A tyrosine sits on a strand of the bacterial nitrogen fixation protein NifT, sharing a patch of surface with hydrophobic, acidic and basic side chains. That patch is our target, and we approach it with a 92-residue minibinder, one substitution at a time. Every structure and binding effect we discuss is a computed prediction, and nothing has been measured.

Here is the target: MKVMIRKTATGHSAYVAKKDLEELIVEMENPALWGGKVTLANGWQLELPAMAADTPLPITVEARKL

And here is our starting binder: GGGELEEMSEEEAINVLIETHPDFLREFLRRKGGRVSVADAAQAGYELAIRFYEEMKKRDPKLARRVYRFMAETDFSEAALVFFEILRRFAQ

Predicted complex (target, then binder):
């Protein structure tokens, strides 16, 4: 599913456009964000693709809901 | 309801963003000096949509969400093309 990742004042958020759903990212398996599992505030878990650690935000990526 | 948004065409999104954020576009062009990479254009497109959403979400929440959703469903390469078209029309 397509997910837009952006930086917020307190961390990061994920927007799932098909669901019109925006949630804070509350846990990150990889502290650099990319290439691992993230947990959203609603309990969803997404696997994010591998990207460079300095990837500019915001960006839309293809993520897999676990 | 809020879960059923009318789709927004690329034409509608472009027109709204040019009309509401000309200062963003002028500053972008000034900073880049006329050379705009695909990556710069794509990121600017996403940032512009987020800025529109944050500014408009209380005044016109449906429009704000339609523009945000349009850009958020646009992949990186397509976001660049949309932003190049925004710049092209803005410069007219």
């Amino acid at each position: 599913m397509k997910v837009m990742i952006r930086k917020t004042a307190t961390g990061h958020s994920a927007y799932v456009a098909k669901k019109d759903l925006e949630e804070l990212i509350v846990e990150m398996e990889n502290p650099a964000l990319w290439g691992g599992k993230v947990t959203l505030a609603n309990g969803w878990q997404l696997e994010l693709p591998a990207m460079a650690a300095d990837t500019p935000l915001p960006i839309t990526v293809e993520a897999r809901k676990l | 309801g809020g879960g059923e948004l009318e789709e927004m065409s690329e034409e509608e999104a472009i027109n709204v963003l040019i009309e509401t954020h000309p200062d963003f576009l002028r500053e972008f062009l000034r900073r880049k000096g006329g050379r705009v990479s695909v990556a710069d254009a794509a990121q600017a497109g996403y940032e512009l949509a987020i800025r529109f959403y944050e500014e408009m979400k209380k005044r016109d929440p449906k429009l704000a969400r339609r523009v945000y959703r349009f850009m958020a469903e646009t992949d990186f390469s397509e976001a660049a093309l949309v932003f190049f078209e925004i710049l092209r029309r803005f410069a007219q």

The starting binder has no reliably predicted position on NifT. It serves as the current lead until something outperforms it, and each design is built on, and compared with, the lead of the moment.

## Design 1: Position 68

We begin with asparagine in place of the binder's Tyr68, on helix 4, which is predicted to be an affinity-reducing change. Asparagine is shorter than tyrosine and has no ring, but neither version settles convincingly on the target, so we have no contacts to explain the result. We keep the starting binder.

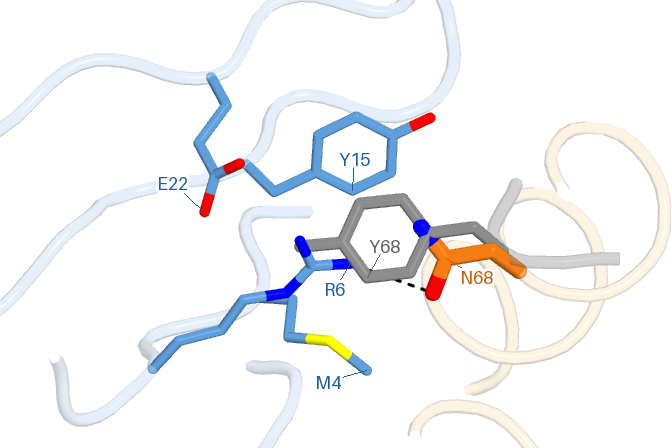
Asparagine (orange) in place of the binder's Tyr68 (gray), with the target's Met4, Arg6, Tyr15 and Glu22 in blue. Only one of the repeated predictions is pictured each time, with dashes for its possible hydrogen bonds; a bond that most other predictions lack is treated as absent in the text.

## Design 2: Position 50

Next comes valine in place of Ile50, on the binder's helix 3. The predicted verdict is a greatly improved binder. We now have a credible complex, with Val50 nestled against the target's Met4, Arg6 and Pro58. Valine is branched and hydrophobic like isoleucine but one carbon smaller, which may let the helix sit closer to the target. This becomes the current lead.

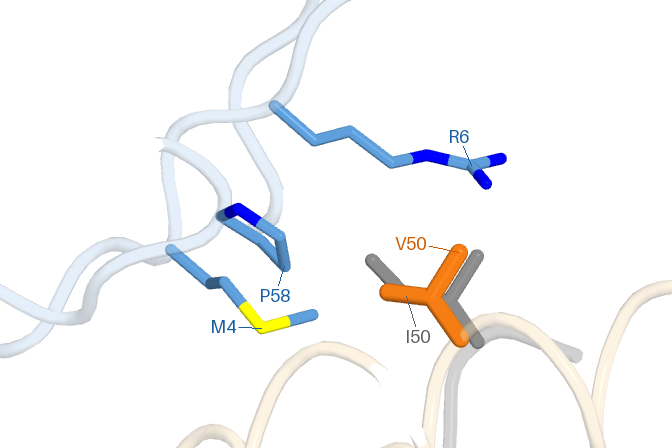
Valine in place of the binder's Ile50, with the target's Met4, Arg6 and Pro58.

## Design 3: Position 46

With alanine in place of Tyr46, a turn earlier on the same helix, predicted affinity falls steeply. In the current lead, this tyrosine lies across the target's Pro58, Ile59 and Thr60. With alanine, the binder's placement becomes uncertain again. A methyl group presumably cannot cover the largely hydrophobic surface that the ring does.

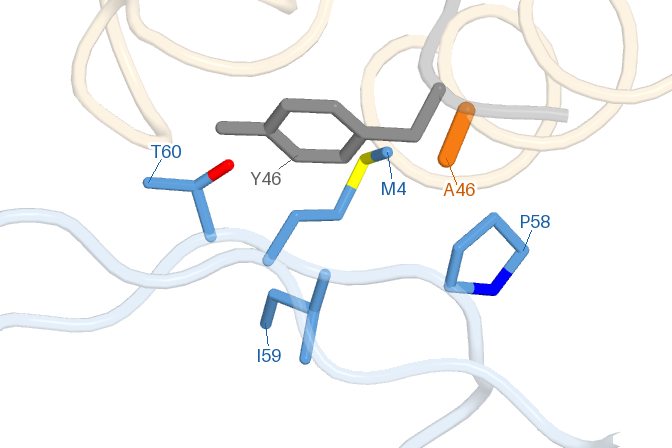
Alanine in place of the binder's Tyr46, overlaid on the lead's pose, with the target's Met4, Pro58, Ile59 and Thr60.

## Design 4: Position 68

Introduced into the current lead, phenylalanine in place of Tyr68 produces a large loss in predicted binding. The tyrosine rests against the target's Met4, Tyr15 and Glu22, and hydrogen-bonds to Arg6 and Glu22. Phenylalanine retains only the packing with Met4 and Tyr15. Nearby, the target's Met4 loses contact with the binder's Val50 and picks up its Tyr46. Since we have removed only a hydroxyl, this position seems to need a polar tip as well as bulk.

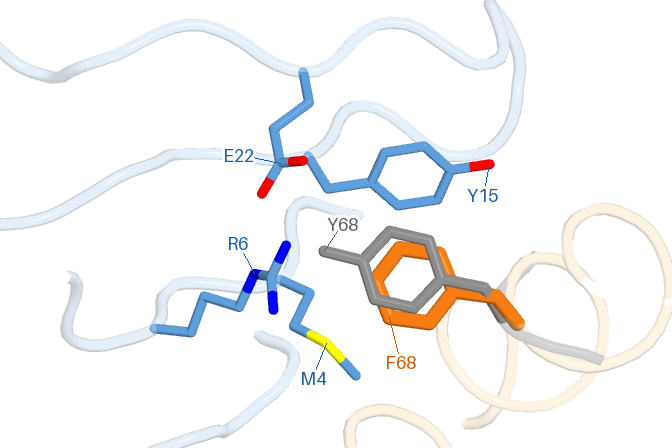
Phenylalanine in place of the binder's Tyr68, with the target's Met4, Arg6, Tyr15 and Glu22.

## Design 5: Position 15

In this model, aspartate in place of the binder's Asn15 appears to leave it no better or worse at binding. Neither side chain makes a lasting contact with NifT from this spot on helix 1, so the new charge probably has little to act on. We stay with asparagine.

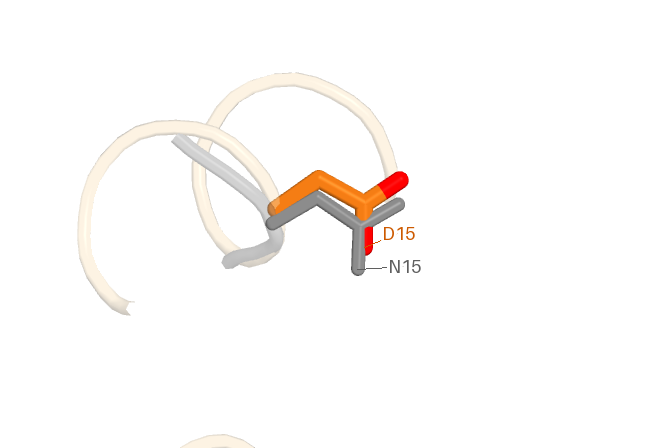
Aspartate in place of the binder's Asn15, with no target residue near enough to show.

## Design 6: Position 72

Carrying tyrosine in place of the binder's Ala72, the modelled complex appears far less stable. This helix 4 alanine tucks against the target's Met4 and Tyr15, with a backbone hydrogen bond to Thr60. With tyrosine, no dependable arrangement emerges. The likely reason is space: where the backbone comes so close to the target, a large ring has nowhere to go.

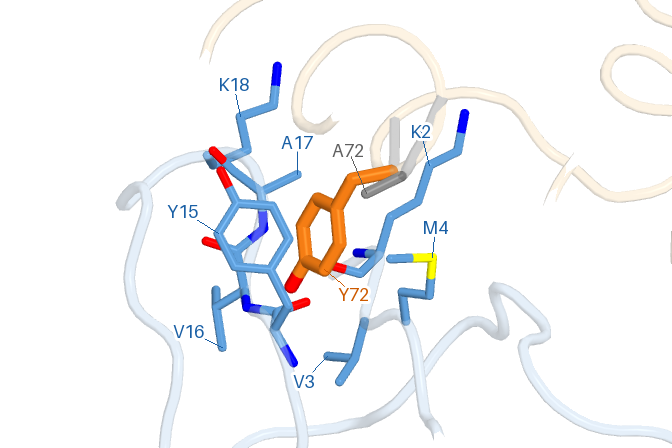
Tyrosine in place of the binder's Ala72, overlaid on the lead's pose, with target residues including Lys2, Met4, Tyr15 and Ala17.

## Design 7: Position 65

Asparagine in place of Arg65, on the binder's helix 4, is predicted to be a strongly affinity-reducing change. Arginine forms a salt bridge with the target's Asp20, whereas the shorter, neutral asparagine finds no regular partner. The binder's Arg69 also comes away from the target's Tyr15, so the bridge may help hold this stretch of helix in position.

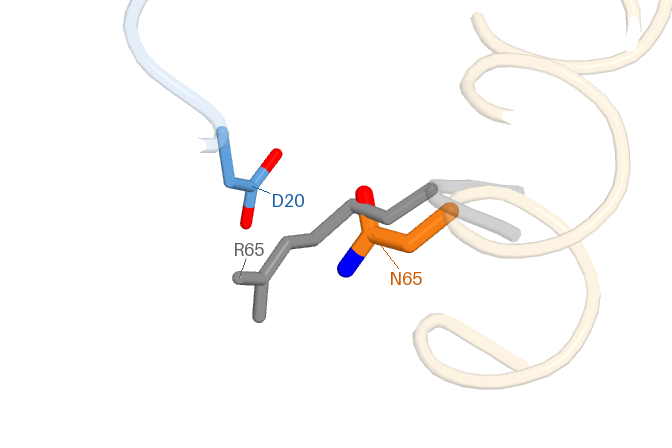
Asparagine in place of the binder's Arg65, with the target's Asp20.

## Design 8: Position 76

Now take lysine in place of Phe76, on the binder's helix 5. The computed verdict is a severely impaired binder. Phenylalanine leans on the target's Ile59, and with lysine the binder no longer docks in a well-defined way. A charged, flexible side chain is probably a poor companion for that hydrophobic residue.

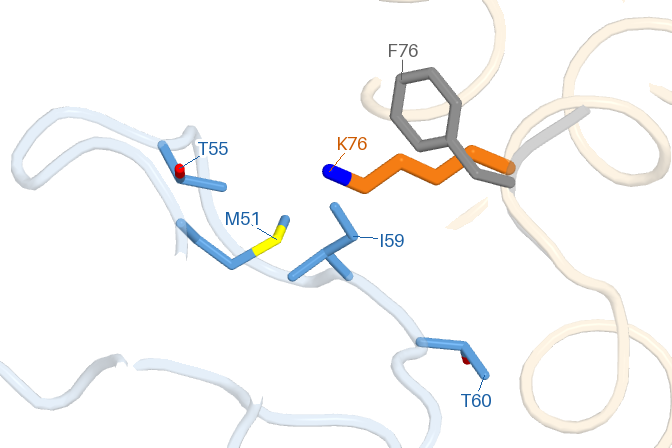
Lysine in place of the binder's Phe76, overlaid on the lead's pose, with the target's Met51, Thr55, Ile59 and Thr60.

## Design 9: Position 68

With arginine in place of the binder's Tyr68, predicted affinity rises sharply. Arginine preserves the packing against the target's Met4 and Tyr15, and exchanges tyrosine's hydrogen bonds for salt bridges with the target's Asp20 and Glu22. Those apparently outweigh the cost of lying near the target's positive Arg6. Elsewhere, the binder's Leu5 meets the target's Asp20, while the binder's Arg69 stops packing against the target's Ala17.

One reading fits everything we have tried here: the position favors a long side chain with a polar end, ideally a positive one. Asparagine lacks the reach, and phenylalanine the polarity. This design, with Val50 and Arg68, becomes the current lead.

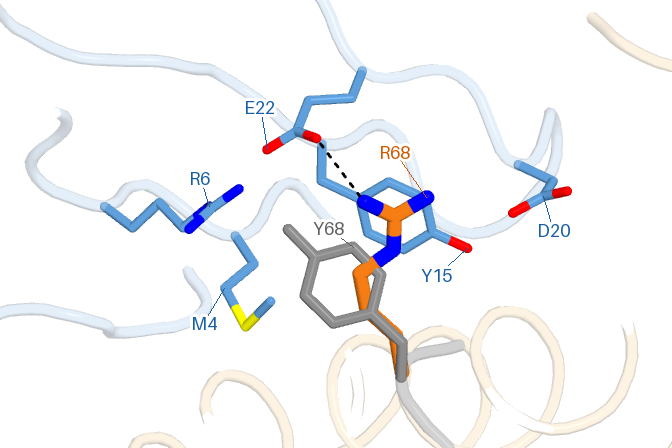
Arginine in place of the binder's Tyr68, with the target's Met4, Arg6, Tyr15, Asp20 and Glu22.

## Design 10: Position 79

Introduced into the current lead, methionine in place of Ala79 produces a large loss in computed binding. Neither residue consistently touches the target, so the contacts do not explain this. Perhaps the larger side chain disturbs how helix 5 fits against the rest of the binder.

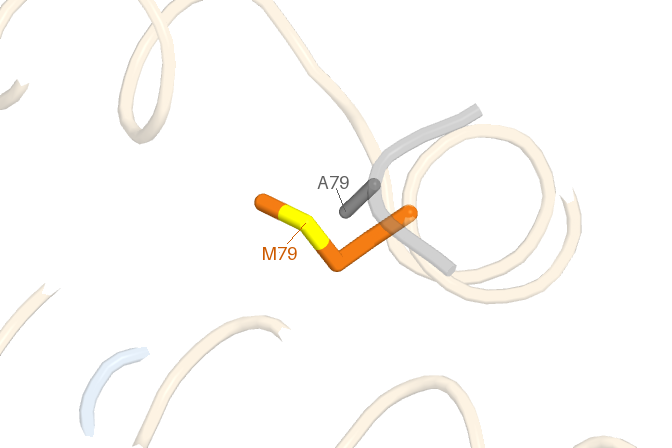
Methionine in place of the binder's Ala79, with no target residue close enough to draw.

## Design 11: Position 5

In the model, phenylalanine in place of Leu5 appears to leave the binder worse at binding. Leucine reaches from a binder loop to the target's Asp20, a contact that phenylalanine does not sustain. The binder's Val50 and Arg68 also lose touch with the target's Met4, suggesting that the bulkier ring shifts the fit beyond its own neighborhood.

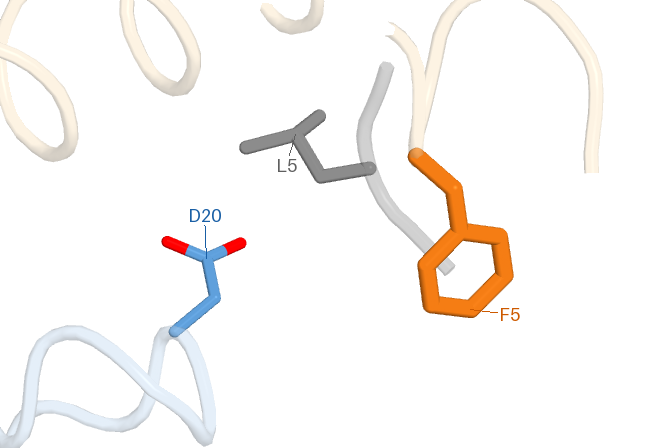
Phenylalanine in place of the binder's Leu5, with the target's Asp20.

## Design 12: Position 65

Carrying lysine in place of the binder's Arg65, the predicted complex appears less stable than the current lead. The salt bridge to the target's Asp20 gives way to glancing contacts with that residue and Tyr15, although the binder's Arg69 gains packing against the target's Ala17. Charge alone seems insufficient here. Arginine's longer reach and broad tip may be what secures the bridge.

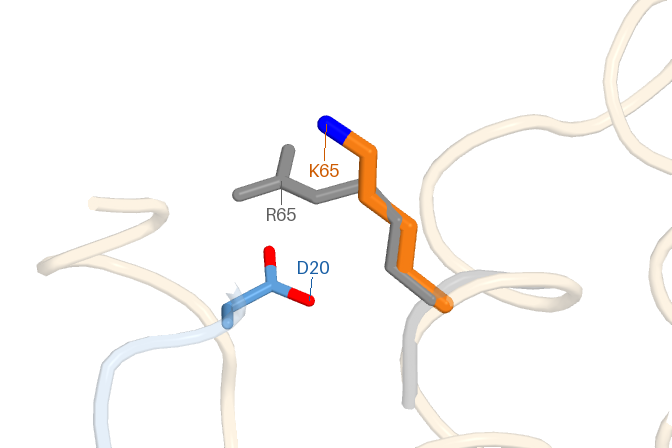
Lysine in place of the binder's Arg65, with the target's Asp20.

## Design 13: Position 73

Aspartate in place of Glu73, on the binder's helix 4, is predicted to be an affinity-neutral change. Glutamate only grazes the target's Lys2 and Ala17, while aspartate presses against Ala17 and Lys18 and forms a salt bridge with the latter. Meanwhile, the binder's Arg69 trades its hydrogen bond to the backbone of the target's Ala17 for packing against that residue. Gains and losses may cancel, and we keep Glu73.

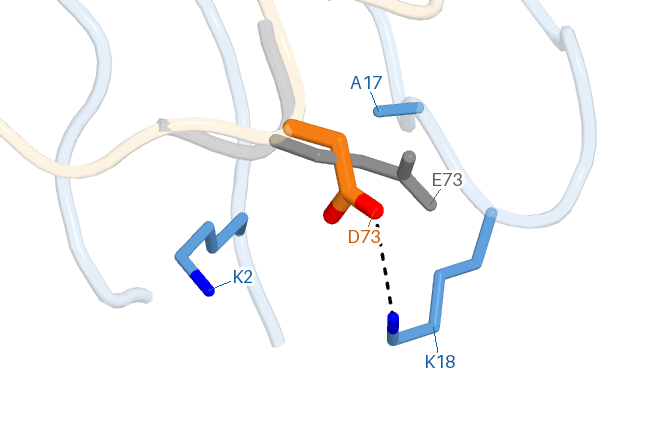
Aspartate in place of the binder's Glu73, with the target's Lys2, Ala17 and Lys18.

## Design 14: Position 56

We turn to lysine in place of Met56, on the binder's helix 3. The prediction is an impaired binder. Neither side chain engages NifT in a sustained way, so the interface offers no explanation. Methionine might support the binder's own fold in a way that a charged residue cannot.

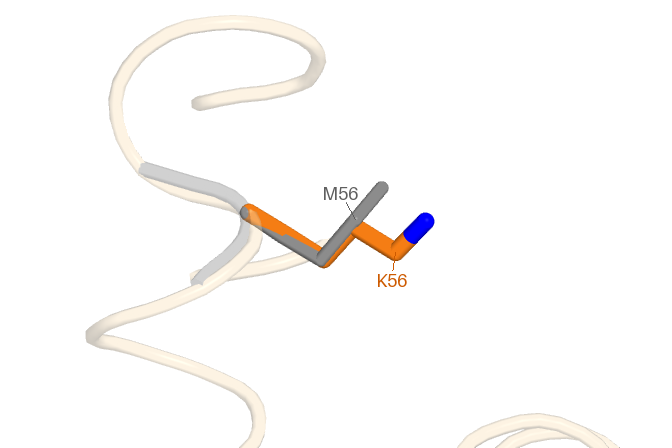
Lysine in place of the binder's Met56, with no target residue within drawing range.

## Design 15: Position 47

With aspartate in place of Glu47, also on helix 3, predicted affinity falls. Both residues merely brush the target's Pro58, and both are negative. Shortening the side chain has no clear effect on the contacts, though aspartate's lower preference for helices could contribute.

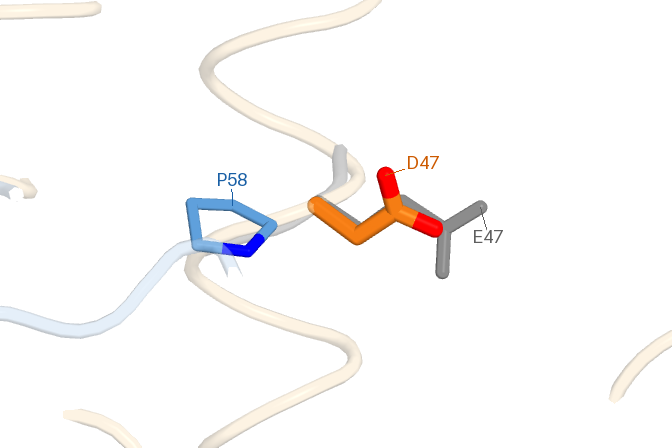
Aspartate in place of the binder's Glu47, with the target's Pro58.

## Design 16: Position 54

Introduced into the current lead, aspartate in place of Glu54 produces no net change in predicted binding. From helix 3, either acid forms a salt bridge with the target's Arg6, which is probably what matters here. The binder's Arg68 is no longer close to that like-charged arginine, but no overall benefit follows. Glu54 stays.

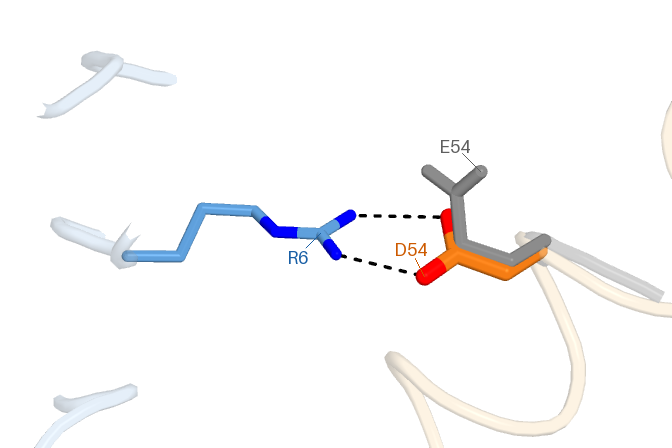
Aspartate in place of the binder's Glu54, with the target's Arg6.

## Design 17: Position 75

As modelled, tryptophan in place of Asp75, in a binder loop, leaves the design worse at binding. Aspartate hardly reaches the target's Lys2, whereas tryptophan spreads over Lys2, Thr60, Val61 and Glu62 of the target. So more contact need not mean a better design. The loop may prefer a small polar residue, but the contacts alone do not account for the loss.

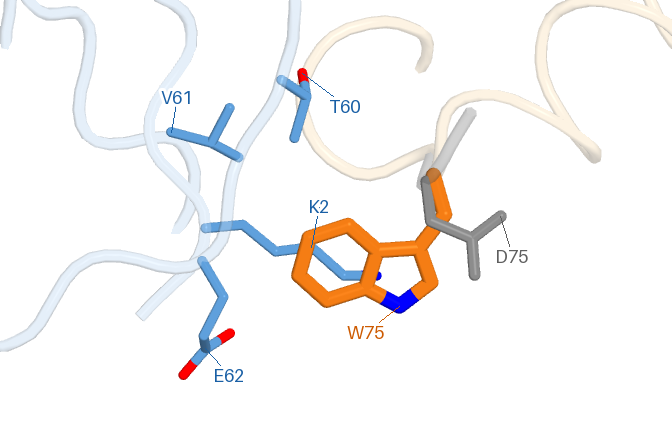
Tryptophan in place of the binder's Asp75, with the target's Lys2, Thr60, Val61 and Glu62.

## Design 18: Position 69

Carrying aspartate in place of the binder's Arg69, the computed complex appears much less stable. This helix 4 arginine lies against the target's Tyr15 and hydrogen-bonds to the backbone of its Ala17. With aspartate, we can no longer place the binder with any certainty. Aspartate is probably too short for either job, and its charge may be unwelcome near the target's Asp20.

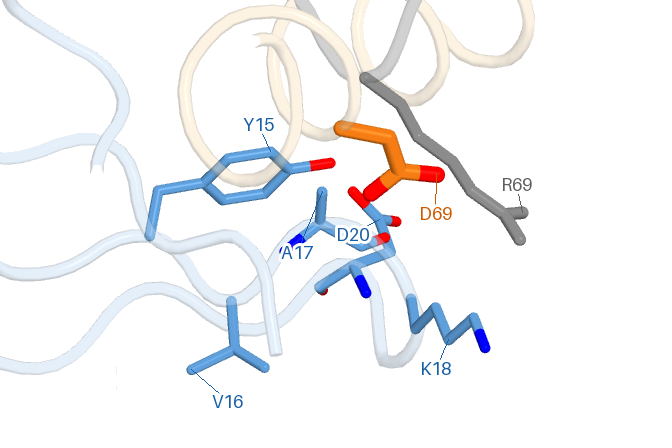
Aspartate in place of the binder's Arg69, overlaid on the lead's pose, with target residues including Tyr15, Ala17 and Asp20.

## Design 19: Position 65

Proline in place of the binder's Arg65 is predicted to reduce affinity drastically. Proline cannot make the salt bridge to the target's Asp20, and the binder is left without a trustworthy binding position. Lacking a backbone amide hydrogen, proline may also distort helix 4. Like asparagine and lysine, it falls short of arginine.

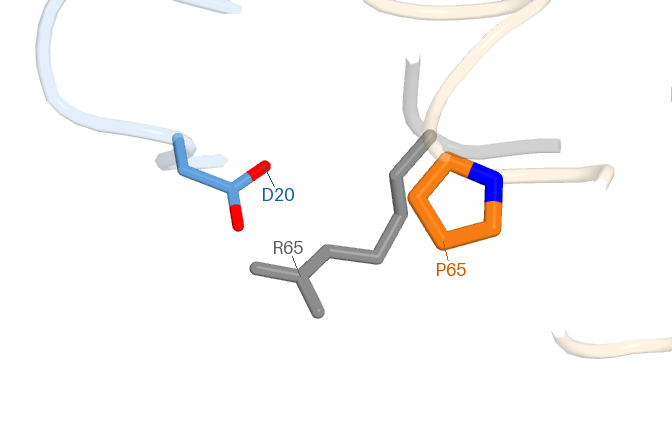
Proline in place of the binder's Arg65, overlaid on the lead's pose, with the target's Asp20.

## What NifT wants from a binder

Our best design overall is the ninth, with valine in place of Ile50 and arginine in place of Tyr68. It is predicted to bind far better than the starting binder, and its interface is modelled with confidence.

Here is its sequence: GGGELEEMSEEEAINVLIETHPDFLREFLRRKGGRVSVADAAQAGYELAVRFYEEMKKRDPKLARRVRRFMAETDFSEAALVFFEILRRFAQ

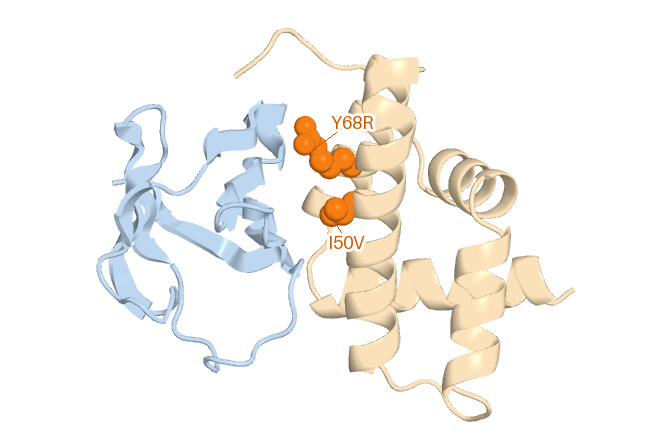
The whole final complex, with the target in pale blue, the binder in pale orange, and the substituted Val50 and Arg68 as orange spheres.

On the binder's helix 3, the predictions favor an aromatic ring at position 46 over the target's Pro58, Ile59 and Thr60, and a compact valine at 50 beside the target's Met4. Either acid serves at binder position 54, opposite the target's Arg6. The binder's Gln43 also meets the target's Pro56 and the backbone of Leu57, though we have not tested its contribution.

On helix 4, they favor arginines: at 65 for the target's Asp20, at 68 for its Asp20 and Glu22, and at 69 for its Tyr15 and the backbone of Ala17. Binder position 72 does better small, where the helix closes in on the target. Outside these helices, they favor the binder's hydrophobic Phe76 against the target's Ile59, and leucine over phenylalanine at binder position 5.

The predictions argue against stripping the ring from binder position 46, crowding 72, putting lysine at 76, or replacing those arginines, even with lysine at 65. They also discourage extra bulk at 75 and 79, lysine at 56 and aspartate at 47, although the lead makes little or no contact there. What they favor overall is close hydrophobic packing with no excess bulk, bordered by charged side chains that can reach their partners on NifT.